# Tracing a nanobody interface on a LytTR DNA-binding domain

A tyrosine in a loop of the target, followed directly by a proline and a leucine, gave this site its character. The target was a LytTR family transcriptional regulator DNA-binding domain-containing protein from Limosilactobacillus, and the binder was a nanobody, numbered here sequentially along its chain. All structures and binding outcomes were computed, not measured.

Target: MNVNFSNILYISTTKFPHKLKIVTSNGQGEFSGDIKTIEQNYPLFFKASQSSLINLQNVETINTKKRLIKFSNNDYLKYSRSRSKELNNLYKSSQ

Starting nanobody: QVQLQESGGGLVQAGGSLRLSCAASGSTSSLDYVGWYRQAPGKQRELVAHSTKNGKTIYADSVKGRFTISRDNAKNTVYLQMNSLKPEDTAVYYCNAISDQIFVEGSNYWGQGTQVTVSS

Predicted starting complex, target first:
């Protein structure tokens, strides 16, 4: 799979085991993998939930009341309550 | 193929300073994203600081204002200047370098880690 990290918005689980969805500024695809392994090997990603990794550089806004992350393509992901403090701190640091 | 070697760890008194270095060797034409991560025993590895290819930096809240990531592209070396060290900074510190073509073979490298111990 040949993608640039700068174009990645997020990676999420699918309904199929070991199959992940990747969404970029140029489109989306699917590939074999799991969230835990990608997080461990590629710490550039922020784990927003047990089912998703995000690229903080491509986050447009964060709605803290609804726990929603909006990306530049107008997609939304919900982040888990346990990730709220770290997400907001790192997002402010990236501004 | 790239190899990363950390140095500069050790034992230091609280309030002291250390500078970690991560020297890259081999085919080092592109180190697009570089970062420092740390892991204390029984805890998950956490981000300390990371730098993008465009020079943007991100710091964990716990180190902001005390630690500075920098890089010297001519020497293929990444630094972490750690000031005002606290006992809670005690951990193994790992250097990571990743190319922007993040999933191709030979794009993601980790060092072996260097121990930092801060005594009170």
């Amino acid at each position: 799979m040949n993608v640039n990290f700068s174009n990645i918005l997020y990676i999420s689980t699918t309904k199929f085991p070991h199959k992940l969805k990747i969404v970029t500024s140029n489109g989306q695809g699917e590939f074999s993998g799991d969230i835990k392994t990608i997080e461990q090997n590629y710490p550039l990603f922020f784990k927003a939930s047990q089912s998703s990794l995000i690229n903080l550089q491509n986050v447009e806004t964060i709605n803290t009341k609804k726990r929603l992350i909006k990306f530049s393509n107008n997609d939304y992901l919900k982040y888990s309550r346990s990730r709220s403090k770290e997400l907001n701190n790192l997002y402010k640091s990236s501004q | 193929q790239v190899q990363l070697q950390e140095s500069g760890g050790g034992l230091v008194q609280a309030g002291g300073s250390l500078r970690l270095s991560c020297a890259a060797s081999g085919s080092t034409s592109s180190l697009d994203y570089v970062g420092w991560y740390r892991q204390a025993p029984g805890k998950q590895r956490e981000l300390v600081a990371h730098s993008t290819k465009n020079g943007k930096t991100i710091y964990a809240d716990s180190v902001k204002g005390r630690f500075t990531i920098s890089r010297d592209n001519a020497k293929n070396t990444v630094y972490l200047q750690m000031n005002s060290l606290k006992p809670e900074d005690t951990a193994v510190y790992y250097c990571n370098a990743i190319s922007d073509q993040i999933f191709v073979e030979g794009s993601n490298y980790w060092g072996q880690g260097t121990q930092v111990t801060v005594s009170s």

In the starting model, the binder's CDR3 lay across the target's N-terminal residues, including Phe5, and the loop carrying Tyr42, Pro43 and Leu44. CDR2 reached the target's C-terminal helix around Ser93. Each round changed the parent, the best design up to that point.

## 1. Ile102Trp

The Ile102Trp variant was predicted to lose much of its affinity. In the parent, this CDR3 isoleucine packed against the target's Phe5, Tyr42 and Phe45. The variant could not be placed with confidence, perhaps because an indole is too bulky to fit among those rings.

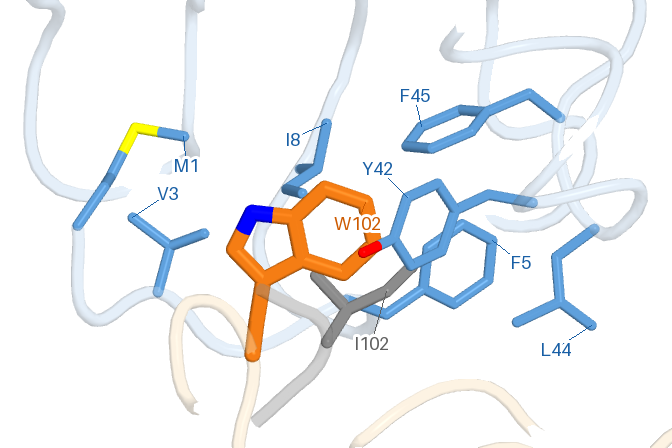
Ile102Trp laid onto the parent's pose near target Phe5, Tyr42 and Phe45, with the old side chain gray, the new one orange and target residues blue. Only one of the repeated predictions is pictured each time, with dashes for its possible hydrogen bonds; some don't hold up in repeat predictions, and the text doesn't count them.

## 2. Tyr33Asn/Lys53Asn

The modelled interaction of Tyr33Asn/Lys53Asn kept roughly the parent's strength. In CDR1, Asn33 held on to target Leu44 but lost the tyrosine's contact with Phe5. In CDR2, Asn53 grazed target Ser6 and Gln57, where lysine had made no steady contact. New hydrogen bonds from binder Thr52 and Lys56 to Gln57 may have offset the loss. The parent was retained.

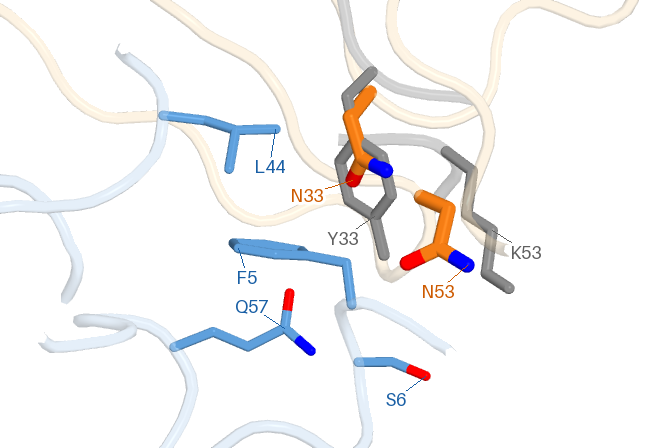
Tyr33Asn/Lys53Asn beside target Phe5, Ser6, Leu44 and Gln57.

## 3. Tyr59Lys

With Tyr59Lys in place, the binder was expected to hold the target about as before, and the parent stayed. This CDR2 position hydrogen-bonded to target Ser93 through its backbone, which lysine did just as tyrosine had.

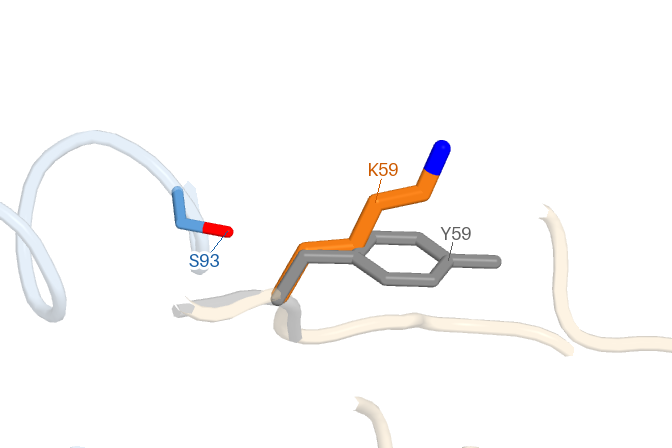
Tyr59Lys next to target Ser93.

## 4. Thr57Asp/Ile102Leu

Against the parent, Thr57Asp/Ile102Leu was computed to be far weaker. Binder position 57 only brushed target Ser93 either way. Leu102 kept the aromatic contacts and added a backbone hydrogen bond to target Val3. Around CDR2, new contacts formed, but binder Tyr59 lost its bond to Ser93 and Asp61 left target Asn89. These shifts did not clearly explain so large a drop.

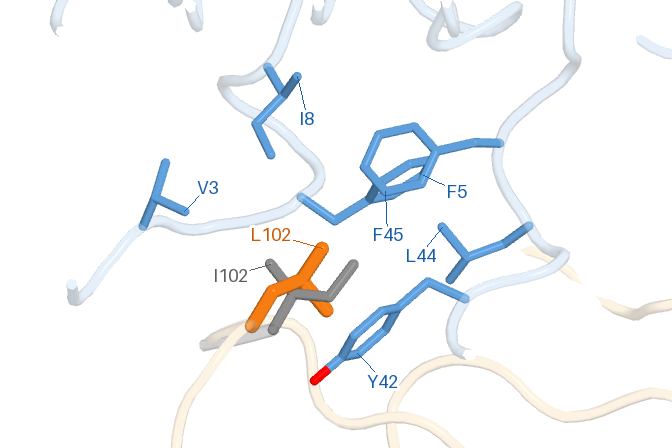
Ile102Leu among target Val3, Phe5, Tyr42 and Phe45.

## 5. Phe103Tyr/Asn108Thr

The Phe103Tyr/Asn108Thr variant lost predicted affinity heavily. In the parent's CDR3, Phe103 rested against target Met1, Val3, Tyr42 and Phe45, while Asn108 bonded to the backbone of target Asn41 and leaned on Tyr42. No reliable pose emerged. Burying a hydroxyl in such greasy surroundings could be costly, although this round did not separate the changes.

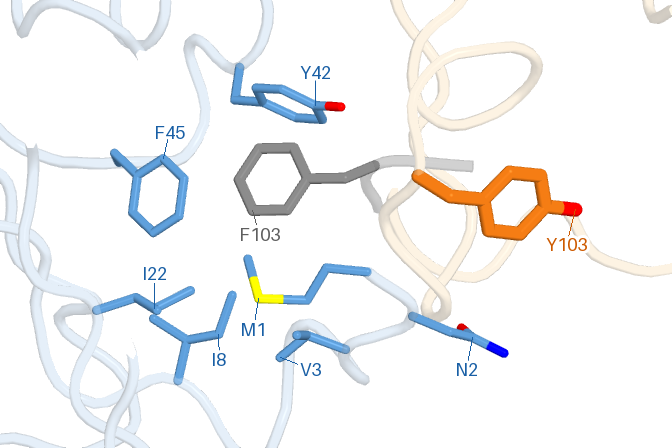
Phe103Tyr near target Met1, Val3, Tyr42 and Phe45.

## 6. Ile58Thr

The Ile58Thr interaction was modelled as about equal to the parent's, and the change was not kept. The CDR2 isoleucine had packed on target Ser94, whereas the smaller, more polar threonine only skimmed that helix. Binder Leu47 gained contact with target Leu90 and Lys56 bonded to the Ser94 backbone, possibly compensating.

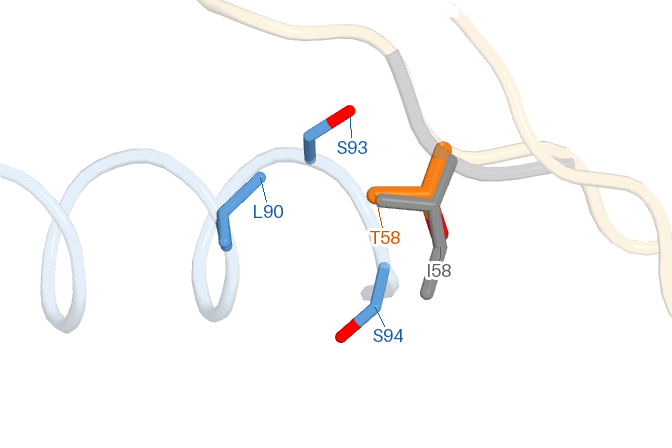
Ile58Thr facing target Leu90, Ser93 and Ser94.

## 7. Asn96Val/Asp100Thr

Given Asn96Val/Asp100Thr, the binder was predicted to hold the target much more loosely. Asn96, at the base of CDR3, had hardly reached target Pro43. Asp100, however, had hydrogen-bonded to the backbone of target Phe5 and Ser6 and to the Ser6 side chain. The variant had no trustworthy pose. A carboxylate suits the start of a helix like this one, so its removal was the likelier cause.

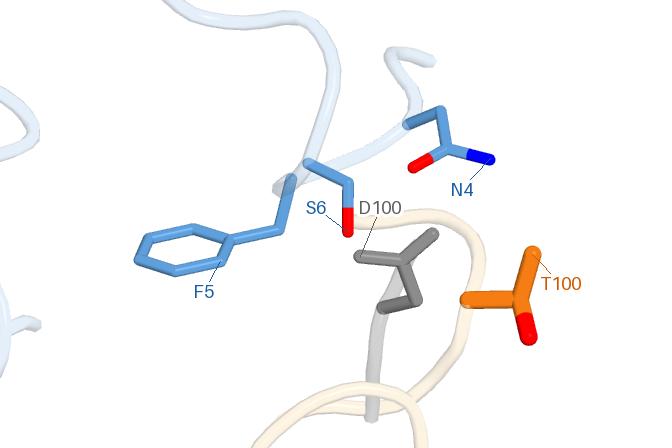
Asp100Thr beside target Asn4, Phe5 and Ser6.

## 8. Ile98Met

Compared with the parent, Ile98Met came out stronger in the prediction. The CDR3 isoleucine had packed only on target Leu44, but methionine also reached Phe5 and Tyr42. Its longer, flexible chain probably filled the space between them better. Nearby, binder Ile102 traded target Tyr42 for Ile8, and Phe103 picked up target Ile38. This variant became the parent.

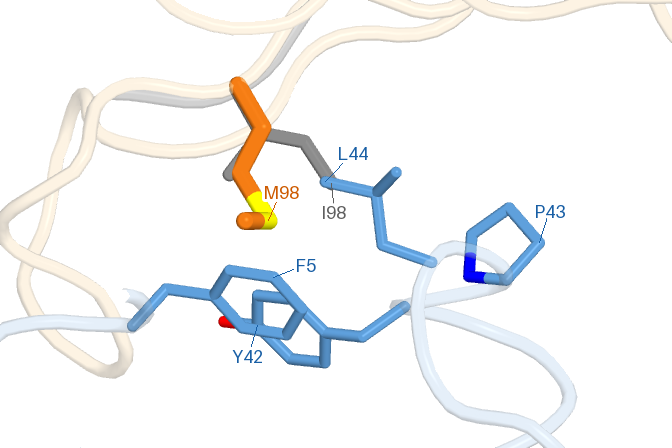
Ile98Met among target Phe5, Tyr42 and Leu44.

## 9. Tyr33Val/Tyr59Phe

The Tyr33Val/Tyr59Phe variant lost predicted affinity and was dropped. Val33 still touched target Phe5 and Leu44, and Phe59 kept the backbone bond to Ser93. CDR2 gained contacts, but binder Met98 slipped off Phe5, and Ile102 lost target Val3 and Ile8. The cost may have come indirectly, through CDR3.

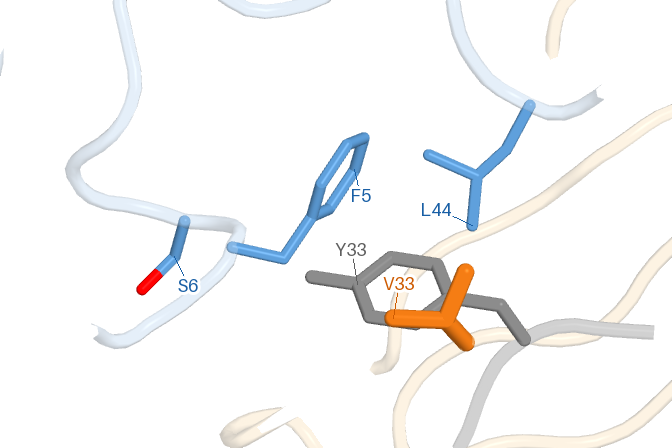
Tyr33Val beside target Phe5 and Leu44.

## 10. Ser107Phe/Asn108Asp

The computed interaction of Ser107Phe/Asn108Asp fell far below the parent's. In CDR3, Ser107 had lightly touched target Tyr42, and Asn108 had bonded to the Asn41 backbone. The variant's position was uncertain. Phenylalanine may have crowded the loop, or aspartate, which cannot donate a side-chain hydrogen bond, may have faced a carbonyl.

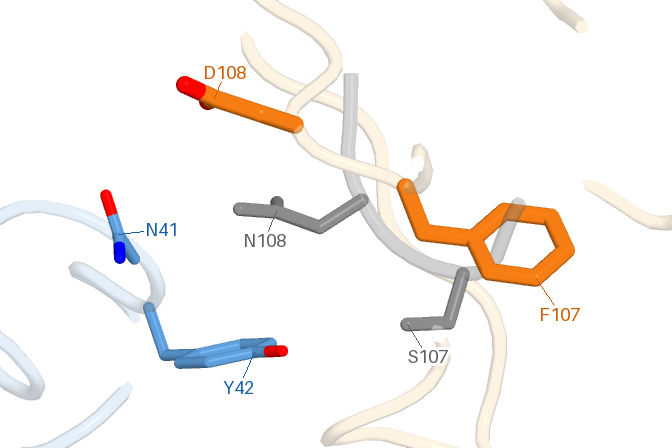
Ser107Phe/Asn108Asp near target Asn41 and Tyr42.

## 11. Ile58Val/Tyr59Phe

Carrying Ile58Val/Tyr59Phe, the binder was expected to bind much as before, so the parent stood. Val58 preserved the packing on target Ser94, and Phe59 the backbone bond to Ser93. This tolerance of Phe59 pointed toward Val33 in round 9, though size alone could not explain that, since Asn33 had been accommodated in round 2.

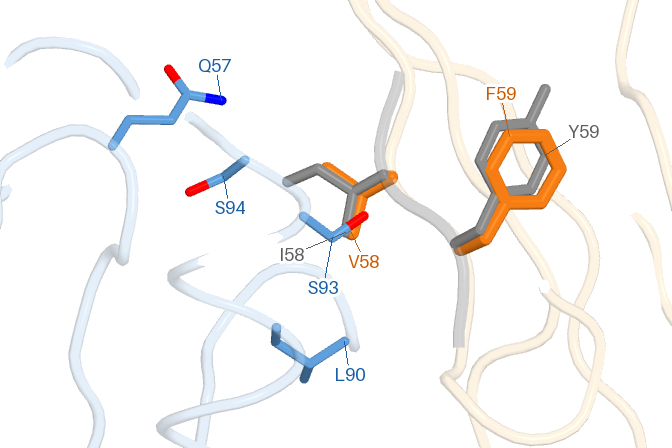
Ile58Val/Tyr59Phe facing target Leu90, Ser93 and Ser94.

## 12. Ser99Pro/Asn108Thr

Set against the parent, Ser99Pro/Asn108Thr was predicted to be stronger. Neither serine nor proline at binder position 99 made steady contact, but proline may have stiffened CDR3. Thr108 kept asparagine's contacts and added a backbone-to-backbone bond with target Asn41. Binder Phe103 and Val104 gained backbone bonds to target Tyr42 and Met1, respectively, while Ile102 regained Tyr42 and gave up Ile8 and Phe45.

Neither change could be credited alone, and both entered the parent. Thr108's presence here made Tyr103 the stronger suspect in round 5.

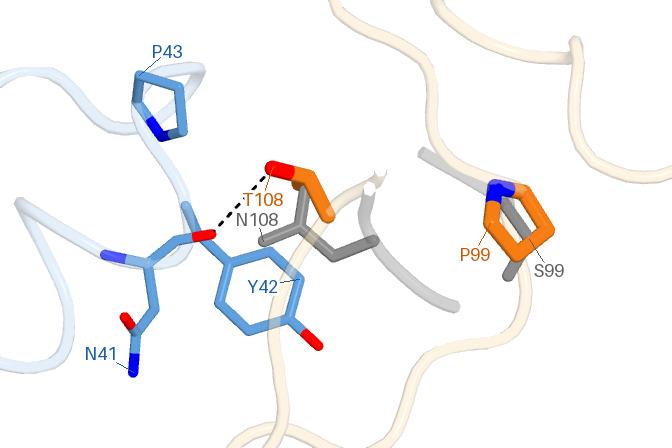
Ser99Pro/Asn108Thr beside target Asn41, Tyr42 and Pro43.

## 13. Ile102Leu

The Ile102Leu variant was predicted to lose affinity sharply. Leucine kept the backbone bond to target Val3 and the contacts with Phe5 and Tyr42, but no longer packed on Val3. Binder Glu105 also let go of target Met1 and Phe31. With rounds 1 and 4, this suggested that the position needed isoleucine's particular shape as well as its hydrophobicity.

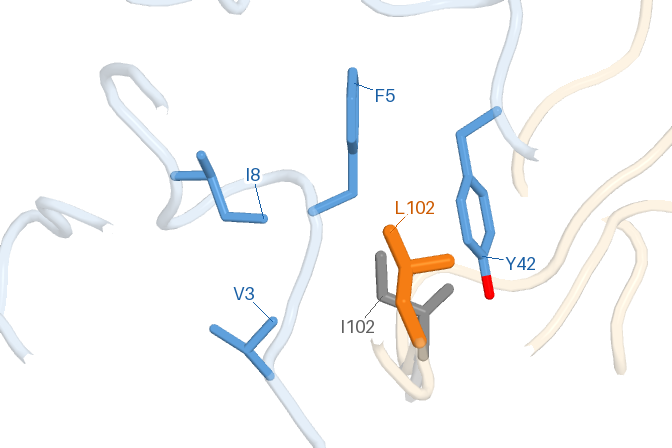
Ile102Leu among target Val3, Phe5 and Tyr42.

## 14. Asp100Asn/Ser107Ile

The modelled interaction of Asp100Asn/Ser107Ile was much weaker than the parent's. Asn100 retained aspartate's hydrogen bonds but stopped packing on target Ser6, and Ile107 kept serine's contacts with target Asn41 and Tyr42. Binder Arg45 lost its bond to the target's Gln40 backbone. Such modest differences hardly explained the drop; the missing charge or the added bulk might have mattered.

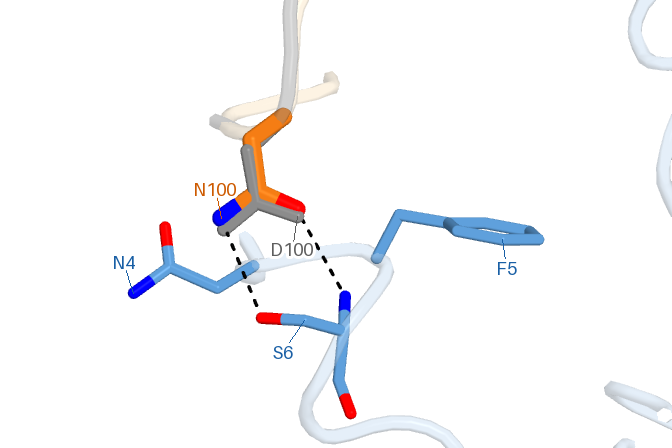
Asp100Asn beside target Asn4, Phe5 and Ser6.

## 15. Gln101Asn/Val104Ala

With Gln101Asn/Val104Ala, the binder was expected to bind far more loosely. In CDR3, Gln101 had hydrogen-bonded to target Asn2, which the shorter asparagine only grazed. Val104 had packed on target Met1 and Phe31 and bonded to the Met1 backbone, whereas alanine made no steady contact. Binder Ile102 also lost target Val3, suggesting that the shortened loop side chains had loosened the hold on the N-terminus.

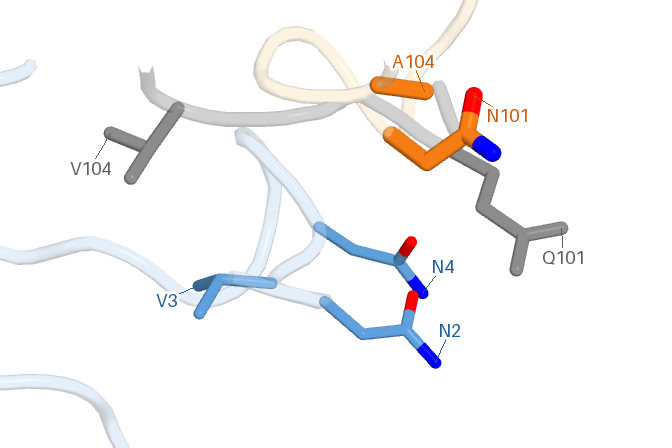
Gln101Asn/Val104Ala near target Asn2, Val3 and Asn4, with the old binder laid onto the new pose.

## 16. Asn54Ser/Met98Gln

Relative to the parent, Asn54Ser/Met98Gln was computed to be far weaker. Position 54 in CDR2 had no steady contact either way. Gln98 kept target Leu44 but lost Phe5 and Tyr42, and binder Val104 and Glu105 lost bonds to target Met1. Glutamine is about as long as methionine, so its polarity probably suited this hydrophobic patch poorly.

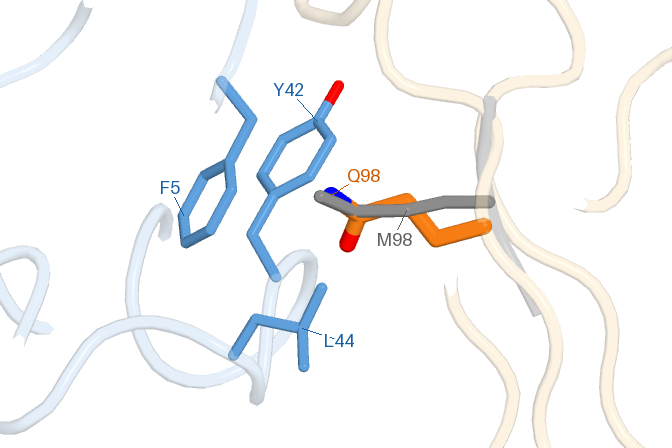
Met98Gln among target Phe5, Tyr42 and Leu44.

## What this target wants

The best design came from round 12. It carried Ile98Met/Ser99Pro/Asn108Thr and was predicted, with a confidently modelled interface, to bind far more strongly than the starting nanobody.

Final nanobody: QVQLQESGGGLVQAGGSLRLSCAASGSTSSLDYVGWYRQAPGKQRELVAHSTKNGKTIYADSVKGRFTISRDNAKNTVYLQMNSLKPEDTAVYYCNAMPDQIFVEGSTYWGQGTQVTVSS

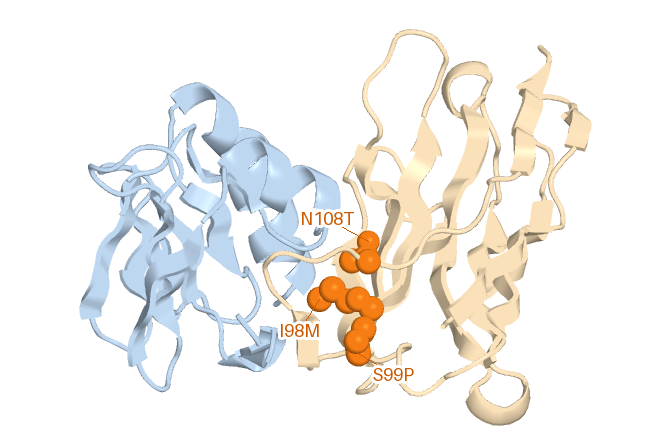
The final complex, with the target pale blue, the binder pale orange and side chains that differ from the start as orange spheres.

The predictions favored a CDR3 that covered the target's Phe5, Tyr42 and Leu44 while hydrogen-bonding to the backbone at its N-terminus and at Asn41. On the binder, that meant flexible, nonpolar methionine at 98 and isoleucine at 102. Evidence from paired changes also favored aspartate at 100 against target Ser6, Gln101, Phe103 and Val104 along the target's N-terminus, and Pro99 together with Thr108. Binder positions 58 and 59 were more forgiving.

The predictions argued against leucine or tryptophan at 102. Less certainly, they disfavored valine at 33, a polar residue at 98, losing the charge at 100, a hydroxyl at 103, shorter side chains at 101 and 104, bulk at 107 and aspartate at 108.